Side-chain changes in a minibinder against a sponge cystatin domain

Target, a cystatin domain-containing protein from Amphimedon queenslandica: MASLKSVPNIPDSVSQDITEPTSATSSVALQSIVSKVKSKVEQKIKYSTFTAYKYVKKGSIYLVRVDTGEGHYIDVKIDYRFGKANFKTAAASGMDTPLSF

Starting design, a 94-residue minibinder: QPSALERLLKQPGGTISDENADEEIEEELNPNGKRFIKVFKRLKKKYPSITIDGFVNFLDKIGMLDKMNNASINVSEKEIEKLGEEFIDYVLAQ

Co-folded model of the target and the binder:
């Protein structure tokens, strides 16, 4: 195992950010993350499905396009840390609209 | 039935938010997260200006956050304490 580097000078490229929209449909991890915020979202939005479609990631923040069924999509912002998914916001979107921070 | 899009448009700015997000951070954490909170609380006593988000952002920048998100990887309290010392050095160098 490589040793953890000491800082004060953190390299810019250590981050595991995903800046280009990336498919989430076959990602067990992304489906698990969105399932953890499902109950928060369903208090306000009726939907027939709730499955991750694509996403971007910056630090602990995931912006996930969720397929809610019948051709509808929402973009859900989730702060995911230590196995806990903290719902932040959800906003109306579309299948092909831009997805970025 | 109204679509998900139509319901979101009824909210201010077309978004929904969770106003209690910070208060829920400790709940349902994996074992690494529970140890992290223990260490953070001790550090906060010595350095009152630090924040959970600051320490988490530091862990992400050094590549530890994704590791600690994995419940199958055990990061000991002692190891997190050493990371906390590095975090403090980073903050003080700013």
């Amino acid at each position: 195992m490589a040793s953890l580097k000491s800082v004060p000078n953190i390299p810019d490229s250590v981050s595991q950010d995903i800046t280009e929209p990336t498919s989430a449909t076959s990602s067990v991890a992304l489906q698990s993350i969105v399932s953890k915020v499902k109950s928060k979202v369903e208090q306000k939005i009726k939907y027939s499905t709730f499955t991750a479609y694509k996403y971007v990631k910056k630090g602990s923040i995931y912006l996930v396009r969720v397929d809610t069924g019948e051709g509808h999509y929402i973009d859900v912002k989730i702060d995911y840390r230590f196995g806990k998914a903290n719902f932040k916001t959800a906003a109306a979107s579309g299948m092909d609209t831009p997805l970025s921070f | 039935q109204p679509s998900a899009l139509e319901r979101l448009l009824k909210q201010p700015g077309g978004t929904i938010s969770d106003e209690n997000a910070d208060e829920e951070i400790e709940e349902e954490l994996n074992p690494n997260g529970k140890r992290f909170i223990k260490v953070f609380k001790r550090l906060k006593k010595k350095y009152p200006s630090i924040t959970i988000d600051g320490f988490v952002n530091f862990l992400d920048k050094i590549g530890m956050l994704d590791k600690m998100n994995n419940a199958s990887i055990n990061v000991s309290e002692k190891e997190i304490e050493k990371l906390g010392e590095e975090f403090i050095d980073y903050v003080l160098a700013q």

The site ran from the target's N-terminal segment across its strands and adjoining loops. Binder helix 1 lay against target Ile45, Ile74 and Ala92, a binder strand paired with target Ala90, and a loop and several helices surrounded target Phe82. All structures and binding outcomes were computed, not measured. Each step modified the parent, the best design up to that point.

Step 1. For E27Q/N30E, predicted binding was lower, and the parent was kept. Binder loop residue Asn30 had packed on target Phe82 and hydrogen-bonded to its backbone, whereas Glu27 only grazed target Lys84. The variant could not be placed reliably. A longer, charged side chain at 30 may have fitted that backbone poorly.

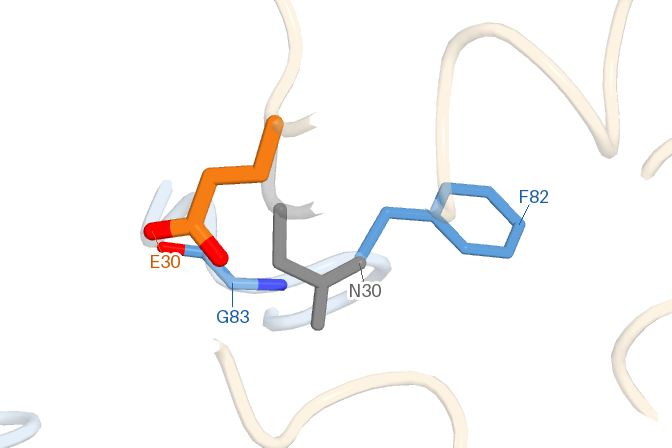
N30E near target Phe82 and Gly83, with the old side chain gray, the new one orange and target residues blue. Here and below, any dashes link polar atoms that lie close in one sampled model; a bond that most other predictions lack is treated as absent in the text.

Step 2. E24D/L65I/L83P made modelled binding drop sharply and was discarded. Binder Glu24 had formed a salt bridge with target Lys40, Leu65 had packed on target Ser60 and Phe82, and Leu83 on target Leu4. No dependable pose emerged. Shorter reach, altered branching or a proline within helix 6 could each have contributed.

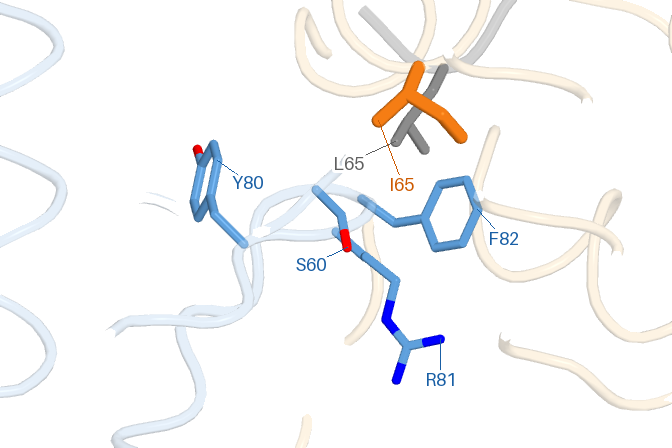
L65I beside target Ser60, Tyr80, Arg81 and Phe82.

Step 3. With P2Y/L5I/S17K in place, the binder was predicted to outbind the parent, and replaced it. In helix 1, Ile5 packed on target Ile74 where leucine had met Ala92. Strand residue Lys17 rested on target Thr89, which serine had only brushed, and Tyr2 grazed target Lys46. Binder Asp60 also gained contact with target Gln16. Closer packing plausibly helped, though no change was tested alone.

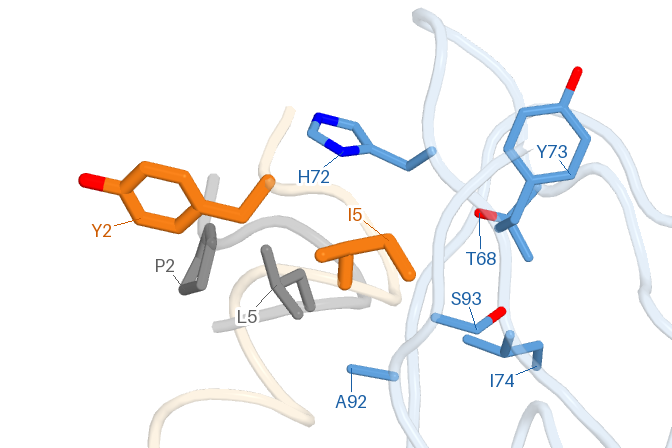
L5I and P2Y near target Thr68, His72, Ile74 and Ala92.

Step 4. For N30Q/V91I, computed binding was much lower, and the parent stayed. Binder Gln30 kept the backbone pairing with target Phe82 but lost asparagine's additional hydrogen bond. The pose shifted, and binder Leu59 left Phe82. Position 91 made no lasting contact either way, suggesting that the extra methylene at 30 misplaced the amide.

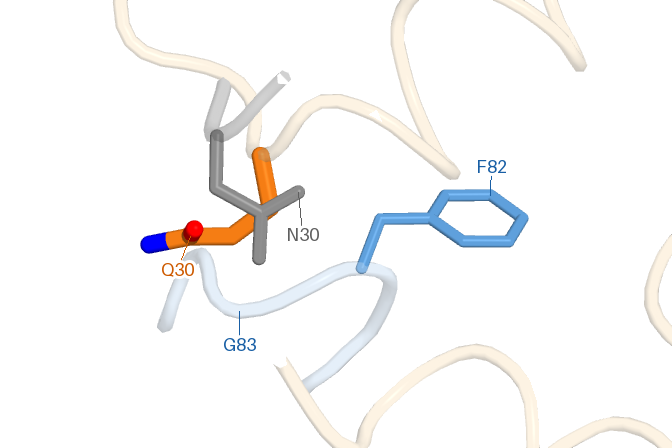
N30Q beside target Phe82 and Gly83.

Step 5. S49V/L65F lowered modelled binding steeply and was rejected. In binder helix 5, Phe65 added contacts with target Gly59 and Arg81, and nearby Asp66 gained a salt bridge with target Lys57. However, binder Val56 and Leu59 both lost target Phe82, perhaps crowded out by the ring. Position 49 remained off the interface.

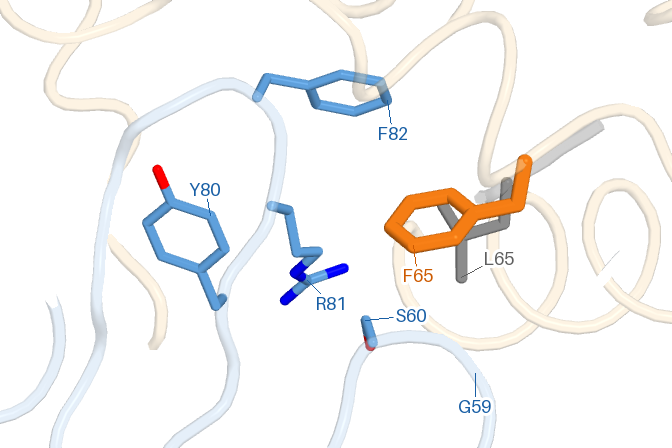
L65F among target Gly59, Ser60, Arg81 and Phe82, with the old binder laid onto the new pose.

Step 6. With E28R/N30E/N69D, the binder was predicted to fall far short of the parent, which was retained. Binder Glu28 had paired with target Lys84, while Asn30 and Asn69 had both hydrogen-bonded to the target's Phe82 backbone. The pose became uncertain. Carboxylates cannot donate such bonds, and arginine may have repelled the lysine.

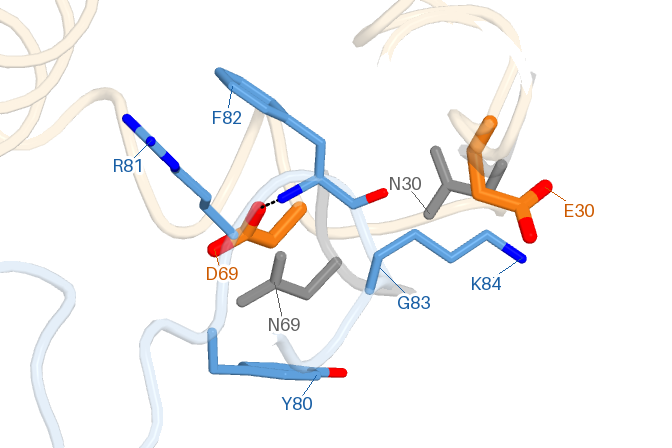
N69D and N30E along target residues Tyr80 to Lys84.

Step 7. For A4E/I16T/V56D, predicted binding was far lower, and the changes were dropped. Binder Ala4 and Ile16 had packed on target Ile45, and helix 4 residue Val56 on target Arg81 and Phe82. No credible complex was obtained, possibly because all three nonpolar contacts received polar groups.

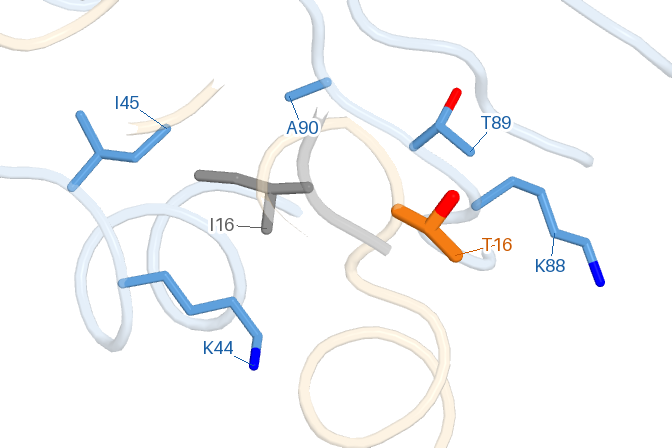
I16T near target Lys44, Ile45 and Ala90, with the variant laid onto the parent's pose.

Step 8. L29F/T51A/V56I sent modelled binding sharply down and was not kept. Binder Leu29 had rested on target Lys84 and Val56 on target Arg81 and Phe82; Thr51 had no regular partner. The variant lacked a reliable pose. Both contacting residues stayed hydrophobic but grew, so crowding was a possible cause.

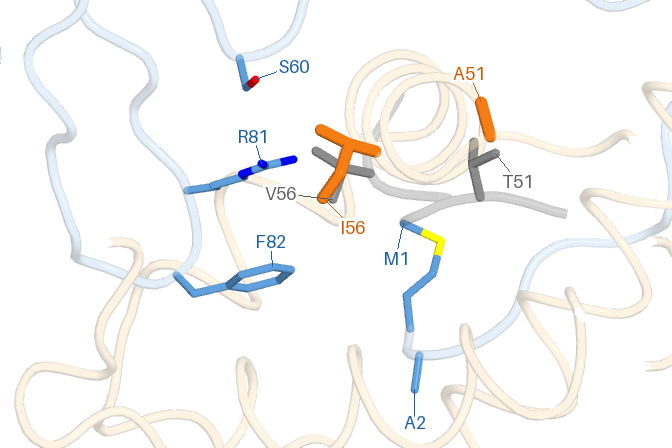
V56I and T51A, with target Ser60, Arg81 and Phe82.

Step 9. With E6Y/D18N, the binder was predicted to outperform the parent and was carried forward. Tyr6 gave helix 1 a new contact with target Ala92. Loop residue Asn18 gave up aspartate's salt bridge with target Lys40, but kept the backbone pairing with Lys88 and added a hydrogen bond to the Phe87 backbone. Binder Glu24 regained Lys40. Together these gains apparently outweighed the packing lost by binder Ile16 and Glu28.

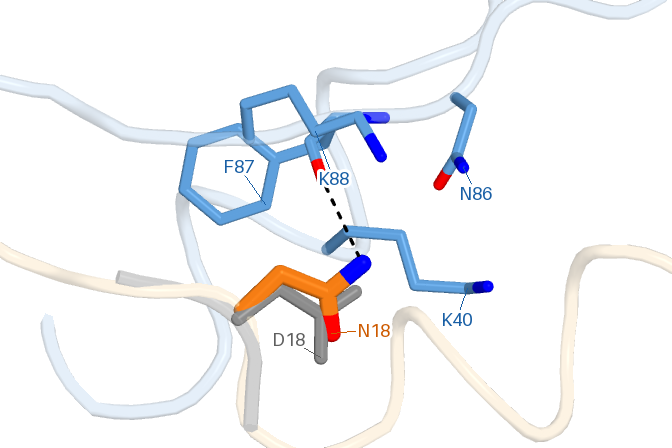
D18N beside target Lys40, Asn86, Phe87 and Lys88.

Step 10. For T15V/V56I/D60K, computed binding was much lower, leaving the parent in place. Binder Thr15 had packed on target Thr89, and Asp60 had formed a salt bridge with target Lys57 despite lying near Asp17. No pose was trustworthy. Lys60 may have repelled Lys57, but Val56 was also enlarged again beside target Phe82.

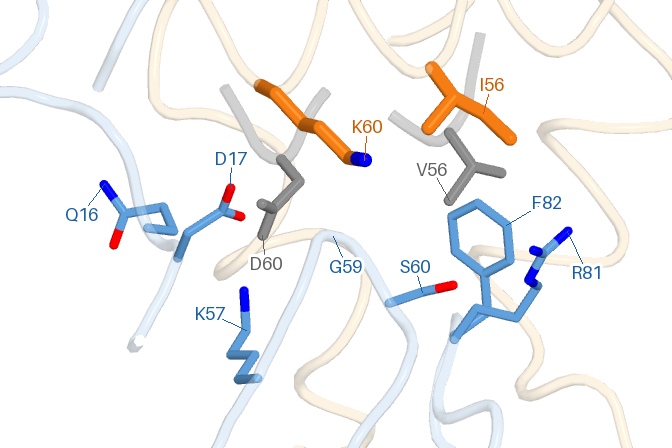
D60K and V56I near target Asp17, Lys57, Arg81 and Phe82, with the variant laid onto the parent's pose.

Step 11. K10Y/E27Q/V56Y caused a large drop in modelled binding and was set aside. Binder Lys10 had no stable contact, but Glu27 had by now paired with target Lys84. The variant's placement was unresolved. Glutamine removed that charge, and tyrosine probably overfilled Val56's space against target Arg81 and Phe82.

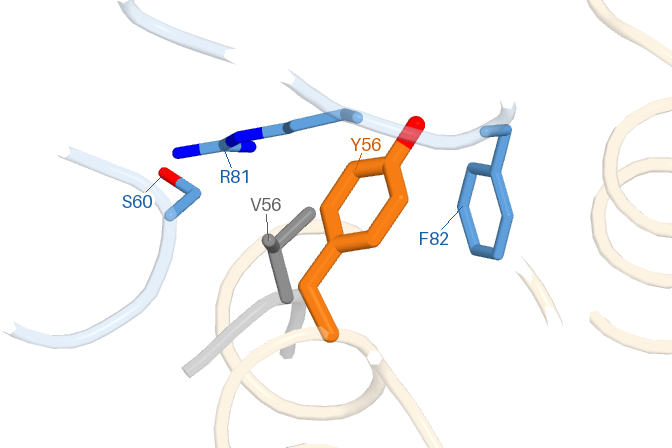
V56Y beside target Ser60, Arg81 and Phe82.

Step 12. With V56S/M64W/N69Y, the binder was predicted to trail the parent badly and was rejected. Binder Met64 had been free of lasting contacts, while Asn69 had hydrogen-bonded to the backbones of target Phe82 and Gly83. No convincing pose resulted. Tyrosine was unlikely to reproduce those bonds, and serine offered less nonpolar surface than Val56.

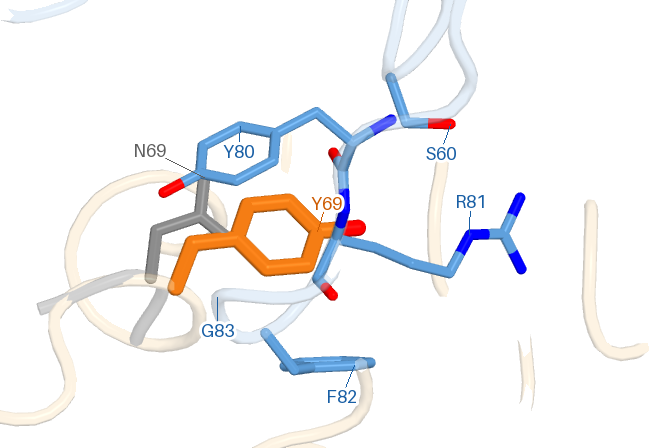
N69Y near target Tyr80 to Gly83, with the variant laid onto the parent's pose.

Step 13. For Y2S/N69T, predicted binding was far lower, and the parent stood. Binder Thr69 kept the hydrogen bond to target Phe82 but lost that to Gly83, suggesting insufficient reach. Ser2 bonded to target Glu70, whereas tyrosine had bonded to the Thr68 backbone, and binder Asp60 lost target Gln16. These modest differences only partly explained the decline.

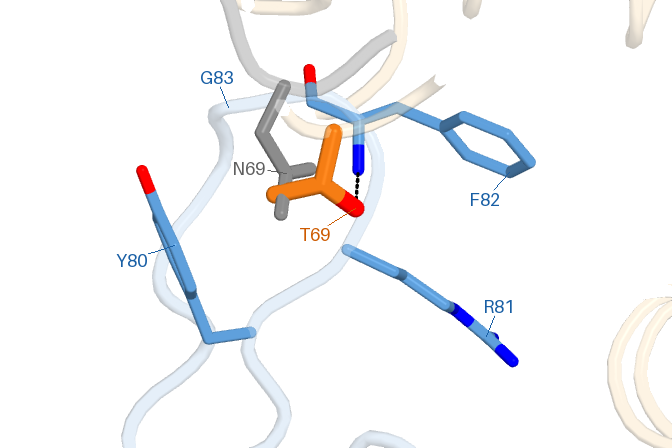
N69T beside target Tyr80, Arg81, Phe82 and Gly83.

Step 14. E27D/I50V reduced modelled binding and was not adopted. Binder Asp27 lost glutamate's salt bridge with target Lys84, presumably being too short. Position 50 stayed out of contact. Elsewhere, binder Asn69 lost its bond to target Gly83, and Tyr90 left target Ile10.

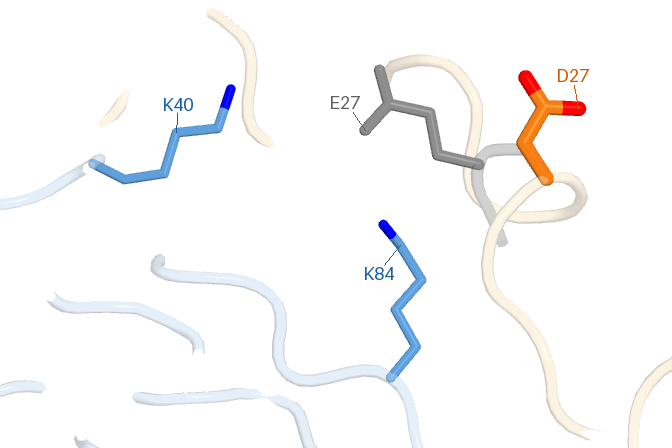
E27D near target Lys40 and Lys84.

Step 15. With E28D/D66E/E86Q, the binder was predicted to outbind the parent and succeeded it. Before and after, binder position 28 only skimmed target Lys84, 66 had no consistent contact, and 86 brushed the target's N-terminal segment. These contacts did not explain the gain. Any benefit may have been indirect, as binder Ala4 gained packing on target Ile45 and Leu29 on Phe82.

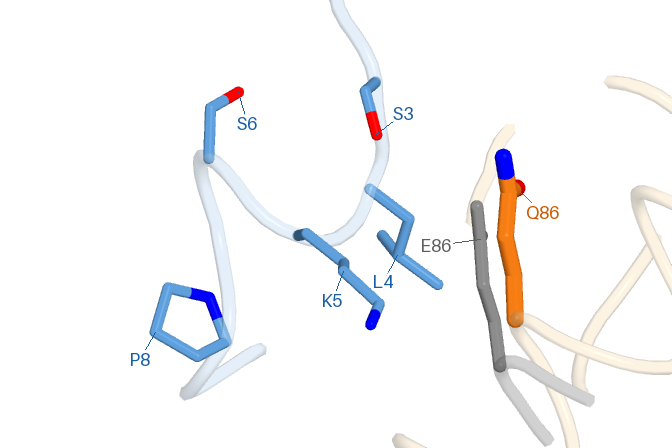
E86Q near target Ser3, Leu4, Lys5 and Ser6.

Step 16. For N18G/E24A/L65R, computed binding was much lower, and the changes were discarded. Binder Asn18 had hydrogen-bonded to target Phe87, Glu24 had paired with target Lys40, and Leu65 had packed on target Ser60, Arg81 and Phe82. The complex could not be modelled with confidence. Removing two polar side chains and forcing a long cation into leucine's place could each have been costly.

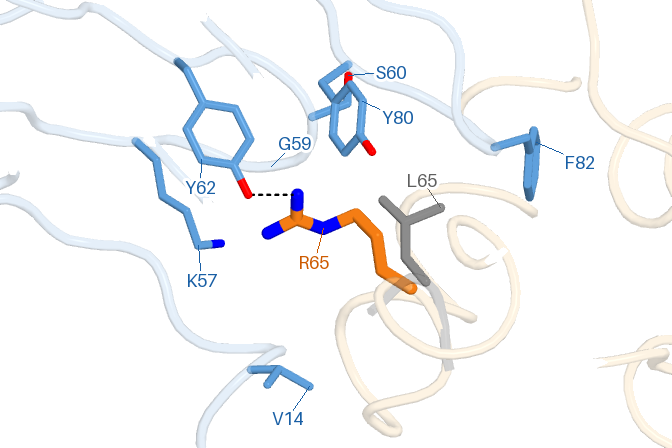
L65R near target Lys57, Ser60, Tyr80 and Phe82.

The best design came from step 15 and carried P2Y/L5I/E6Y/S17K/D18N/E28D/D66E/E86Q. Its interface was confidently modelled, and its predicted binding far exceeded that of the starting design.

Final design: QYSAIYRLLKQPGGTIKNENADEEIEEDLNPNGKRFIKVFKRLKKKYPSITIDGFVNFLDKIGMLEKMNNASINVSEKEIEKLGEQFIDYVLAQ

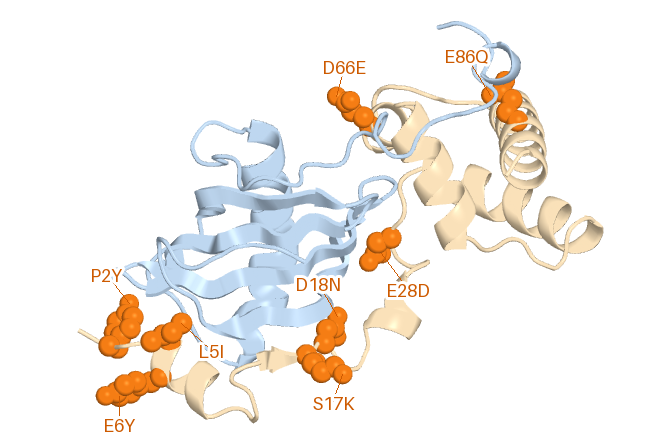
The final complex, with the target pale blue, the binder pale orange and side chains differing from the start as orange spheres.

The predictions favored a closely fitted pocket around target Phe82, lined by binder Leu29, Phe36, Val56, Leu59, Leu65 and Met68, with the short amides of Asn30 and Asn69 bonding to the adjacent target backbone. They also favored backbone pairing of binder Ile16 and Asn18 with target Ala90 and Lys88, and nonpolar helix 1 residues against target Ile45 and Ala92. Acidic side chains at binder 24, 27, 53 and 60 suited target Lys40, Lys84, Arg81 and Lys57, respectively, with glutamate apparently preferred at the first two.

Every variant that altered binder 30, 56, 65 or 69 had lower predicted binding, even with conservative replacements, although each carried other changes too. The models thus argued against resizing or charging the Phe82 pocket and against shortening or neutralizing acids paired with target lysines; the predicted gains came from changes around the pocket's periphery and beyond.